# An antibody against V-type ATP synthase subunit F

The target is subunit F of the V-type ATP synthase from Pyrodictium, or possibly one domain of it. The binding site spans two helical stretches and their adjoining loops, mixing hydrophobic side chains with charges of both signs.

Target sequence: MDRTSNGRGYRVVVIGDEETVNLFRLIGYVGHVASASELLDVLGKYVGREDVGLIVVTYDLVEENIDKYFELKARLRKPLLVEIPSIRNPWKTGIDYLELFRRVVAGSGAESP

Starting antibody Fv: VH: DVQLQESGPGLVKPSQSLSLTCSVTGYSITSGYEWSWIRQFPGNKLEWMGYIAYDGDTYFNPSLKSRFSITRDTSKNQFFLKLNSVTTEDTATYYCTRLLIVFMFLEFWGQGTSVTVSS VL: DIQLTQTTSSLSASLGDRVTISCRASQDIKKYLNWYQQKPDGTVKLLIYYTSKLQSGVPSRFTASGSGRDYSLAISNLEQEDIATYFCQQGLSSPLTFGGGTKLEIK

In silico complex, binder last:
Amino acid sequence: MDRTSNGRGYRVVVIGDEETVNLFRLIGYVGHVASASELLDVLGKYVGREDVGLIVVTYDLVEENIDKYFELKARLRKPLLVEIPSIRNPWKTGIDYLELFRRVVAGSGAESP
Amino acid sequence: DVQLQESGPGLVKPSQSLSLTCSVTGYSITSGYEWSWIRQFPGNKLEWMGYIAYDGDTYFNPSLKSRFSITRDTSKNQFFLKLNSVTTEDTATYYCTRLLIVFMFLEFWGQGTSVTVSS
Amino acid sequence: DIQLTQTTSSLSASLGDRVTISCRASQDIKKYLNWYQQKPDGTVKLLIYYTSKLQSGVPSRFTASGSGRDYSLAISNLEQEDIATYFCQQGLSSPLTFGGGTKLEIK
């Protein structure tokens, strides 16, 4: 946690379940515990901030917001959005990135109904 | 307090270019968000025209893409619209706004500037 | 493009009334719908985002709901300051599009 600006140059924000966030908080990252329904509001707090360089989101939150999340990821130059497994489901690798990419590319004009 | 203010000519002749300025105070246009232009036609119809992001990337409504551009002057904290080859159908009130891309909402609006296109 | 229809273009109500303004999308917009208030002098402010979330500084007498294609804004206990035109706007896909507006007058 960076309560005093010390000139580090970037912030990393971790968004996920409490257990995952607390792990990252122990090593000094900013964490924001959120449910899937809260993900977009929480992203709105951090995406519009010049001093945030990386946002890490657990897969379970991404899956429930898949269309908007990957639309943002494709359009944003900064911050970098990175998905990780939560510690509750560390084996989650089931996102079909090829099919997701096809949806995002098609949806830049009409993907969502 | 974030504030946006449009400025520019209120009258433009057909076939000329319309140029408008949005001056922003209370937030740096390079620090975040997307900076957008909206217009409102007589009869209240609103049309989103496009944005320039904090990093300089632009995106335009396809209906205007060939005639429309957005630029900025970061030292003055201003962004600009240019609309080429105007006709009387471009008569509208023009607003600049701050867009939050996560929800695609328009959080802060300028007061609007009326532009008439006529001979 | 996603079209938004506000079938009521104008309505009149009395102070203290409750009114409801409807907005219908041409397709499922997955709750990405925002509401704006435009005062008679032309100033515009965001009221509601993502179907029902109240923007900071907006009175709680403004509420909203909806899903799929159908959304509504409700204004309870109408006040003189509520004289305005109300617009819905979808944020699901580009280009952003708006409803035609509903003008509210107080008798």
């Amino acid at each position: 946690m960076d309560r005093t600006s010390n000139g580090r140059g970037y912030r990393v924000v971790v968004i996920g379940d409490e257990e995952t966030v607390n792990l990252f908080r122990l090593i000094g990252y900013v964490g924001h515990v959120a449910s899937a329904s809260e993900l977009l509001d929480v992203l709105g707090k951090y995406v519009g901030r010049e001093d945030v360089g990386l946002i890490v989101v657990t897969y379970d939150l991404v899956e429930e917001n898949i269309d908007k999340y990957f639309e943002l990821k494709a359009r944003l130059r900064k911050p970098l959005l990175v998905e990780i497994p939560s510690i509750r489901n560390p084996w989650k690798t089931g996102i079909d990135y090829l099919e997701l990419f096809r949806r995002v590319v098609a949806g830049s004009g009409a993907e969502s109904p | 307090d974030v504030q946006l203010q449009e400025s520019g000519p209120g009258l433009v002749k057909p076939s000329q270019s319309l140029s408008l300025t949005c001056s922003v105070t209370g937030y740096s246009i390079t620090s975040g968000y997307e900076w957008s232009w909206i217009r409102q036609f007589p009869g209240n119809k609103l049309e989103w025209m496009g944005y320039i992001a904090y990093d300089g990337d632009t995106y335009f409504n396809p209906s205007l893409k060939s005639r429309f551009s957005i630029t900025r002057d970061t030292s003055k904290n201003q962004f600009f619209l240019k609309l080429n080859s105007v006709t009387t159908e471009d008569t509208a009130t023009y607003y600049c706004t701050r867009l939050l891309i996560v929800f695609m909402f328009l959080e802060f609006w300028g007061q609007g500037t009326s532009v008439t296109v006529s001979s | 493009d996603i079209q938004l229809t506000q079938t009521t273009s104008s309505l009149s109500a009395s102070l203290g009334d409750r009114v409801t303004i409807s907005c219908r999308a041409s397709q499922d917009i997955k709750k990405y719908l925002n509401w704006y208030q435009q005062k008679p002098d032309g100033t515009v402010k965001l009221l509601i985002y993502y179907t029902s979330k109240l923007q900071s500084g907006v009175p709680s007498r403004f509420t909203a709901s909806g899903s799929g294609r159908d959304y509504s804004l409700a204004i309870s206990n109408l006040e003189q300051e509520d004289i305005a035109t109300y617009f819905c706007q979808q944020g699901l896909s580009s280009p952003l599009t708006f409803g035609g507006g509903t003008k509210l007058e107080i008798k």

All structures and binding effects described here come from computation, not experiment. The prefixes H: and L: mark the antibody's heavy and light chains, each numbered sequentially, and residues without a prefix belong to the target.

At the start, CDR-H3 lays H:I101, H:V102 and H:F103 across a patch that includes L40, L43, V47 and L72. The light chain meets D41, D67 and K68, while CDR-H1 and CDR-H2 reach the target's loops. Each round modifies the running best and is compared with it.

## The rim and the hydrophobic patch

Round 1 combines H:S31A + L:L92Y. The serine shares a backbone hydrogen bond with E50, and the leucine grazes E71. The pair is predicted to bind better, and both changes enter the running best. Alanine keeps the backbone bond, the tyrosine brushes A110, and H:D57 gains a salt bridge to R77. That bridge may help, but neither change can be credited alone.

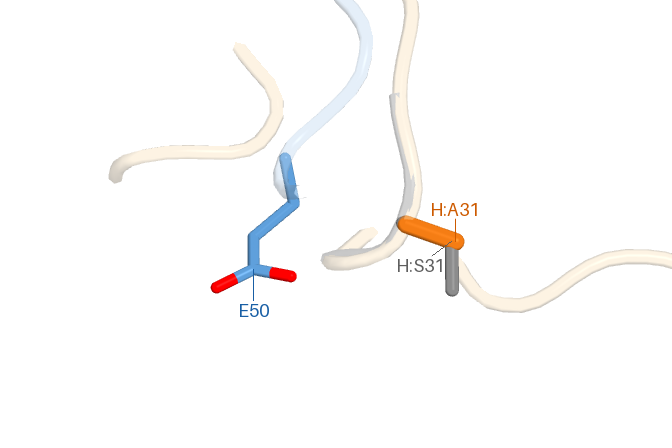
H:S31A beside E50, with the old binder overlaid on the new pose, the old side chain gray, the new one orange and target residues blue. Each close-up shows one of several predicted models, with close polar atoms joined by dashes; some don't hold up in repeat predictions, and the text doesn't count them.

In round 2, H:A31E + H:F103W alters the same E50 partner along with a phenylalanine that rests against L40 and D41. The result is expected to be a weaker binder and is set aside. The backbone bond survives, and tryptophan adds a hydrogen bond to D41, but L:Y50 loses its packing against L40 and L:K53 its packing against D41. The larger ring may crowd the light chain, or the new glutamate may repel E50.

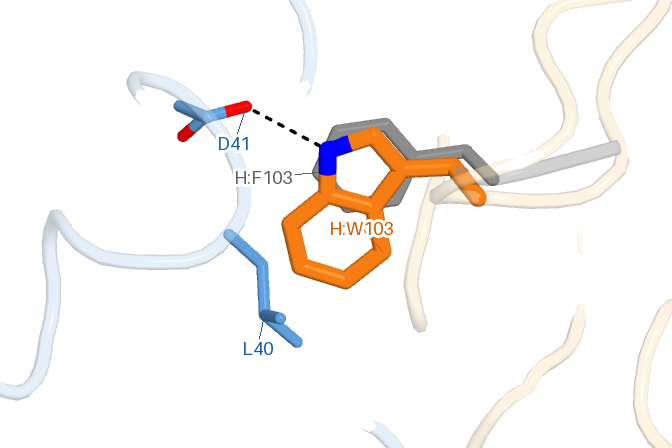
H:F103W with L40 and D41.

Round 3 tries L:Y49D + L:Y50S. The first tyrosine, a framework residue, hydrogen-bonds to D41, and the second lies against L40. By the model, this variant is far less likely to bind, so it is dropped. No reliable pose emerges. Plausibly, losing two rings while placing an acid near D41 costs too much.

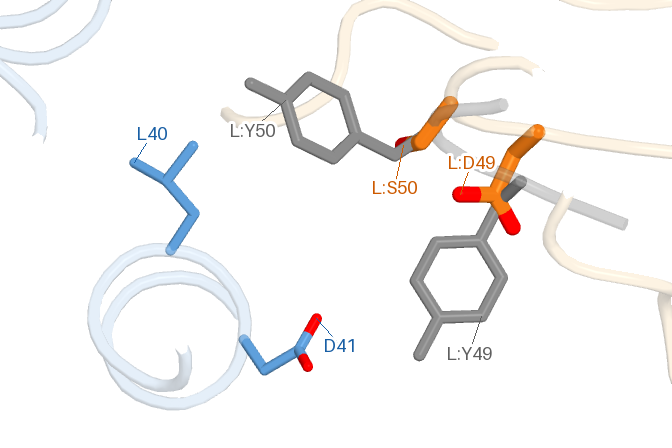
L:Y49D + L:Y50S with L40 and D41.

Round 4 makes the single change H:F103I, replacing the ring that covers L40 and D41. It is predicted to be severely damaging, and phenylalanine stays. The model cannot place this antibody with confidence either. Isoleucine is still hydrophobic, which suggests that the reach and flat shape of the ring matter.

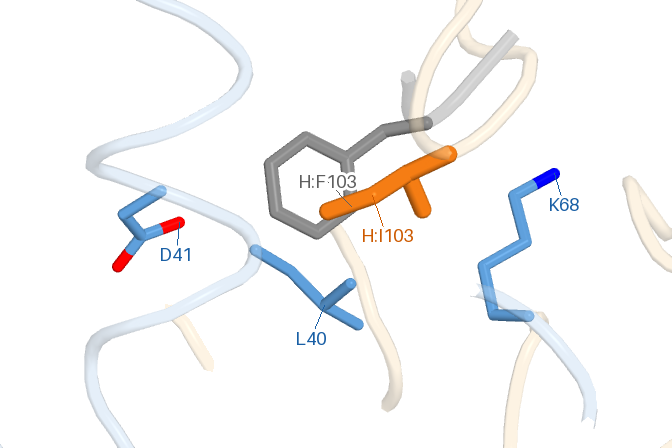
H:F103I with L40, D41 and K68.

## The light chain around K68

L:Y32D, in round 5, replaces a tyrosine that leans on K68. The design is predicted to bind far better and becomes the running best. Aspartate stays against K68 and forms a salt bridge with it, the likely source of the gain despite the nearby negative charge of E71. Other contacts shift too: L:Y50 reaches K68, L:Y49 settles against D41, and H:V102 trades L40 for L72, while H:Y54 leaves K78.

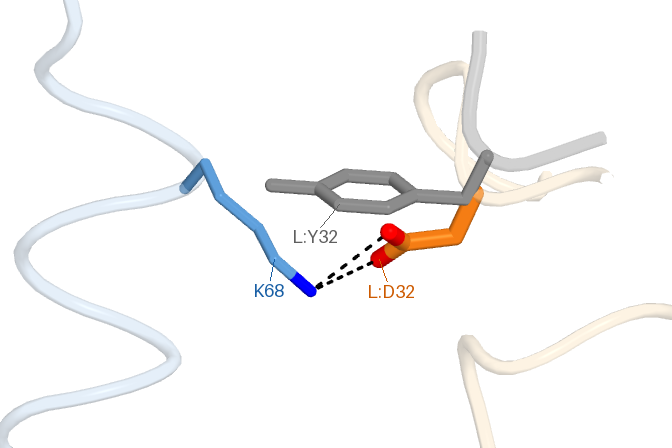
L:Y32D with K68.

Round 6 tests L:Y50I, where the tyrosine now spans L40 and K68. A much weaker binder is expected, and the change is discarded. Isoleucine holds no lasting contact with the target. The heavy chain also loses H:L100's contact with G44 and H:I101's backbone bond to R75, so the tyrosine may help seat the whole antibody.

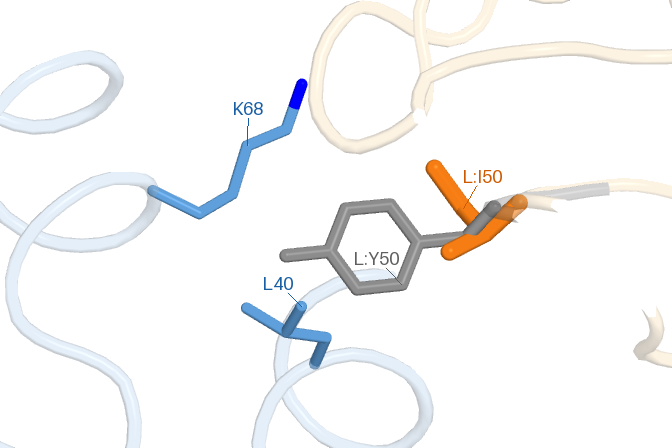
L:Y50I with L40 and K68.

## CDR-H1 and the G48 loop

Round 7 introduces H:Y33Q at a residue whose backbone hydrogen-bonds to that of G48. The change is predicted to be advantageous and is carried forward. Glutamine preserves that bond, nestles against G48 and adds a hydrogen bond to the backbone of V47, although H:L100 slips away from G44. Glycine leaves a loop's backbone accessible, which probably suits a slender side chain ending in an amide.

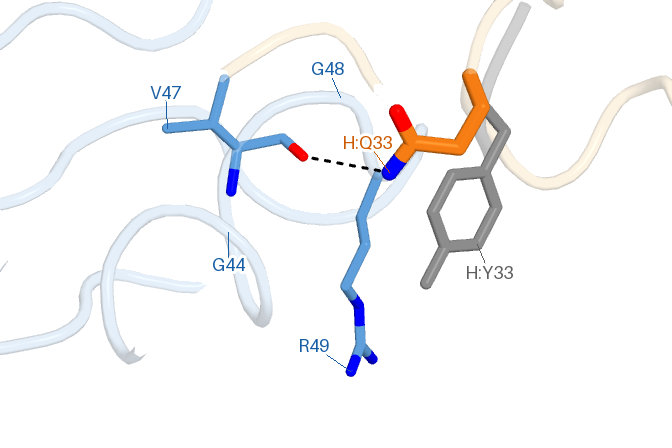
H:Y33Q with G44, V47, G48 and R49.

## Light-chain contacts from D41 to E71

In round 8, L:K30E reverses the charge of a lysine that by now only skims D67. Predicted binding is about the same, so the running best keeps lysine. The glutamate finds no consistent partner. Although this position forms a salt bridge in the starting design, it seems to contribute little here.

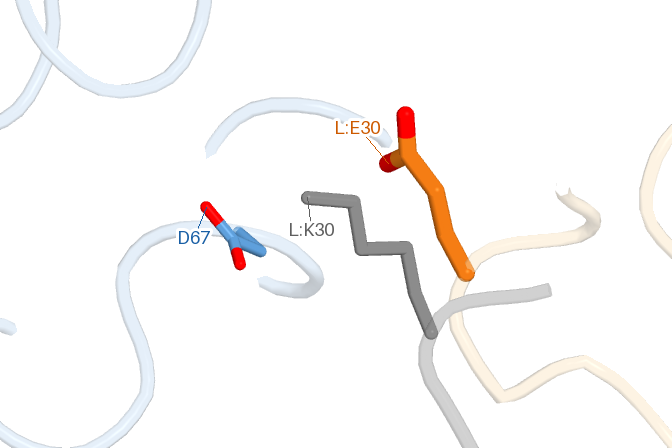
L:K30E with D67.

Round 9 uses L:D32E to lengthen the acid that pairs with K68. It is predicted to be tolerated, without a gain, and aspartate remains. Glutamate makes the same salt bridge and likewise sits near E71. Charge appears to count for more than exact length, perhaps because the flexible lysine can meet either acid.

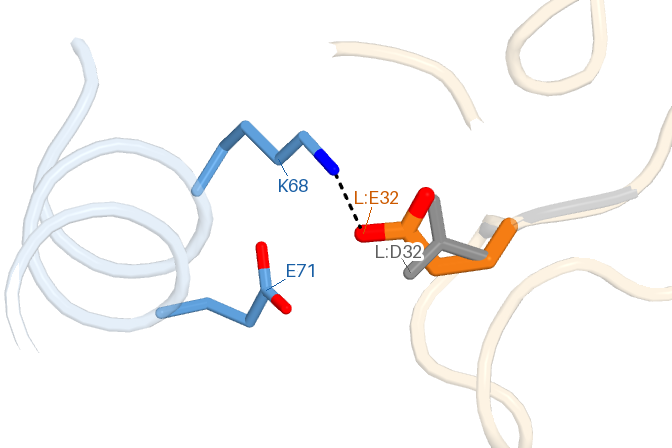
L:D32E with K68 and E71, the old binder overlaid on the new pose.

Round 10 pairs H:F103L + L:Y49M. Both original rings contact D41, the tyrosine through a hydrogen bond, and the phenylalanine also covers L40. The model rates the pair far less likely to bind, and it is not kept. Leucine turns to K68, and methionine only grazes D41. L:K53 gives up its salt bridge to D41 for contacts with L40 and the backbone of S37, while H:V102 loses L72. The weakened hold on D41 is a likely cause, though the two changes cannot be separated.

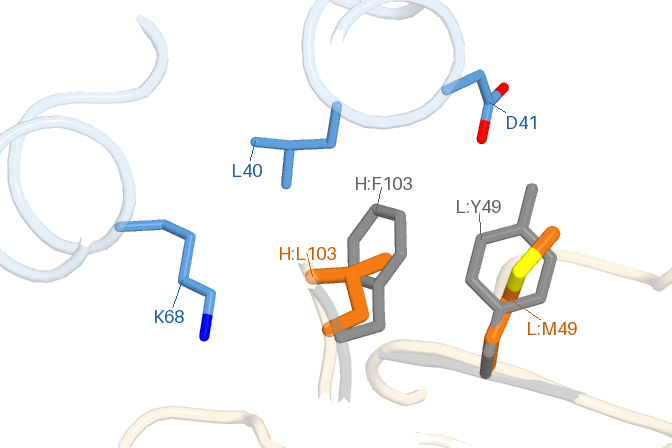
H:F103L + L:Y49M with L40, D41 and K68, the old binder overlaid on the new pose.

With L:D32Y, round 11 returns the starting residue to the position that salt-bridges K68. This is predicted to bind worse, so aspartate is retained. Tyrosine hydrogen-bonds to K68 and lies against both K68 and E71, while H:V102 comes off L72. A neutral hydrogen bond apparently cannot replace the charge pair that either acid supplies.

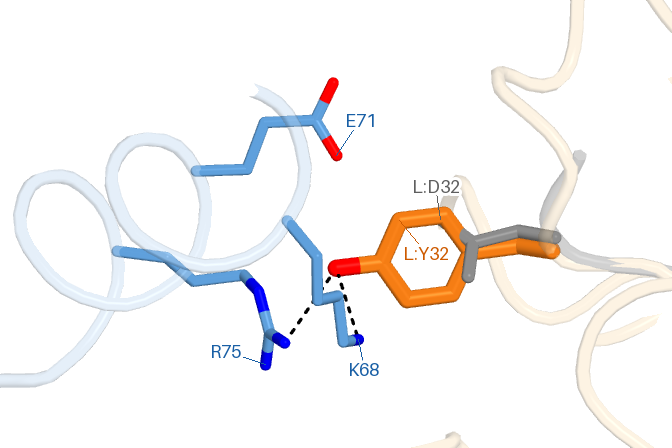
L:D32Y with K68, E71 and R75, the old binder overlaid on the new pose.

## The heavy-chain loops and their neighbors

Round 12 brings H:I101T. The isoleucine touches V47 and bonds to R75 through its own backbone. Expected binding hardly moves, and the running best is unchanged. Threonine keeps both contacts, suggesting that a smaller branched side chain is enough here.

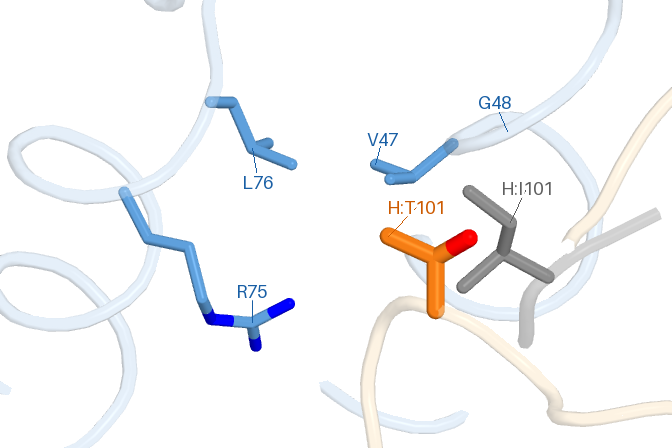
H:I101T with V47, G48, R75 and L76.

In round 13, H:Q33L swaps out the glutamine that hugs G48 and hydrogen-bonds to V47. The variant is less likely to bind, by the model, and glutamine stays. Leucine retains only the backbone bond to G48. Elsewhere, H:Y54 bonds to K78 and H:L100 regains G44, evidently without making up the loss. Neither leucine nor tyrosine makes the V47 bond, which points to the amide as the useful feature.

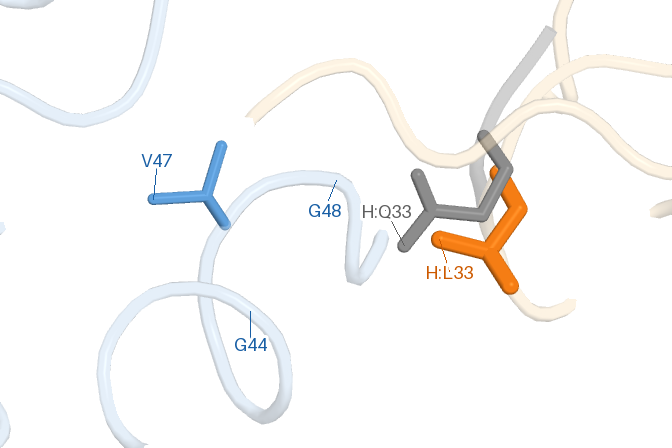
H:Q33L with G44, V47 and G48.

Round 14 applies H:T30R to a threonine at the fringe of E50. The effect is predicted to be neutral, and the change is not adopted. Arginine makes equally faint contact and forms no salt bridge, so an opposite charge in the vicinity seems insufficient by itself.

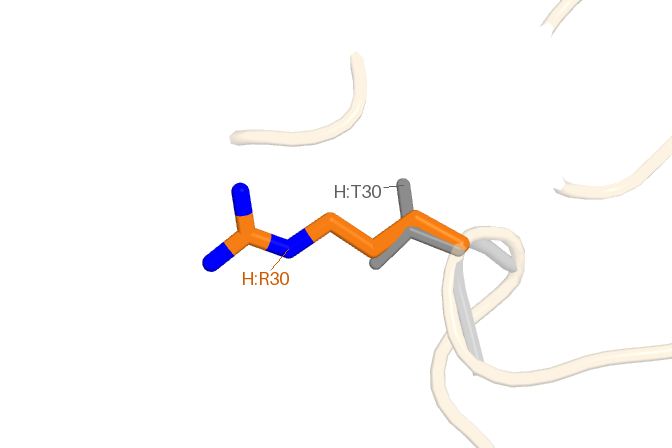
H:T30R, with the old binder overlaid on the new pose and no target residue near enough to draw.

Round 15 combines H:L100I + L:Y50N. The leucine lightly brushes G44, and the tyrosine rests on L40 and K68. This design is expected to be a far weaker binder and is rejected. Isoleucine has no stable target contact, and asparagine scarcely reaches L40. Losing the tyrosine is the likelier cause, given round 6, but H:L100I may contribute.

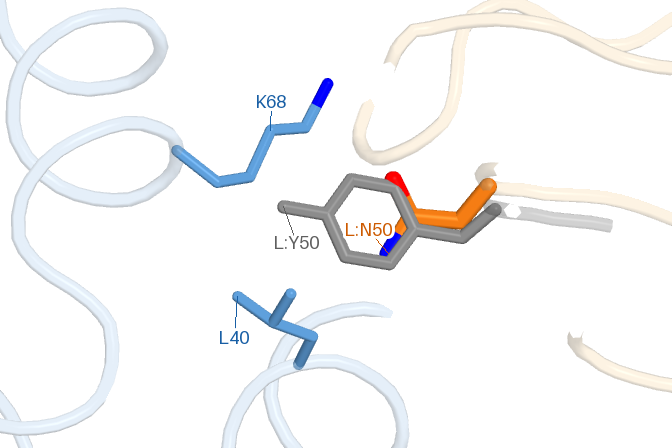
L:Y50N with L40 and K68.

## What this target wants

The best design overall comes from round 7 and carries H:S31A + H:Y33Q + L:Y32D + L:L92Y. It is predicted to bind far better than the start, with a confidently modelled interface.

Its sequences: VH: DVQLQESGPGLVKPSQSLSLTCSVTGYSITAGQEWSWIRQFPGNKLEWMGYIAYDGDTYFNPSLKSRFSITRDTSKNQFFLKLNSVTTEDTATYYCTRLLIVFMFLEFWGQGTSVTVSS VL: DIQLTQTTSSLSASLGDRVTISCRASQDIKKDLNWYQQKPDGTVKLLIYYTSKLQSGVPSRFTASGSGRDYSLAISNLEQEDIATYFCQQGYSSPLTFGGGTKLEIK

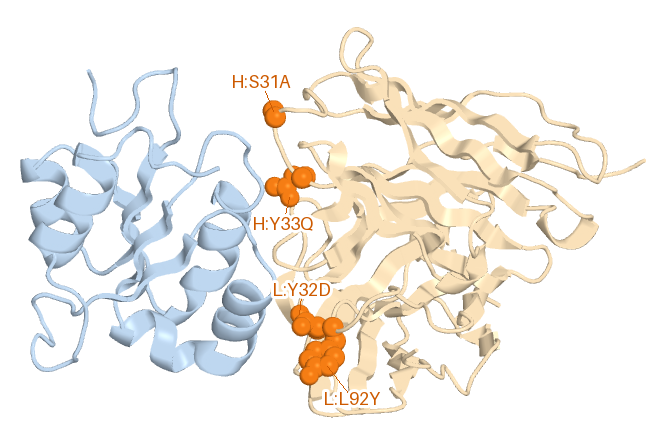
The final complex, with the target pale blue, the binder pale orange and side chains that differ from the start as orange spheres.

The predictions favor a hydrophobic center framed by aromatic rings. H:V102, which is never varied, sits among L43, G44, V47 and L72. Phenylalanine at H:103 covers L40 and D41, and tyrosine at L:50 spans L40 and K68. Beside them, L:Y49 and L:K53 hold D41 with a hydrogen bond and a salt bridge.

Around that center, the model prefers an acid at L:32, either aspartate or glutamate, to pair with K68, and glutamine at H:33 to bond with the backbone of V47. There is more freedom at H:30, L:30 and H:101, where the substitutions tried leave predicted binding about level.

The main thing to avoid is replacing the rings at H:103 and L:50. Isoleucine alone at either position is predicted to be very costly, and every combination that alters one of them also fares worse.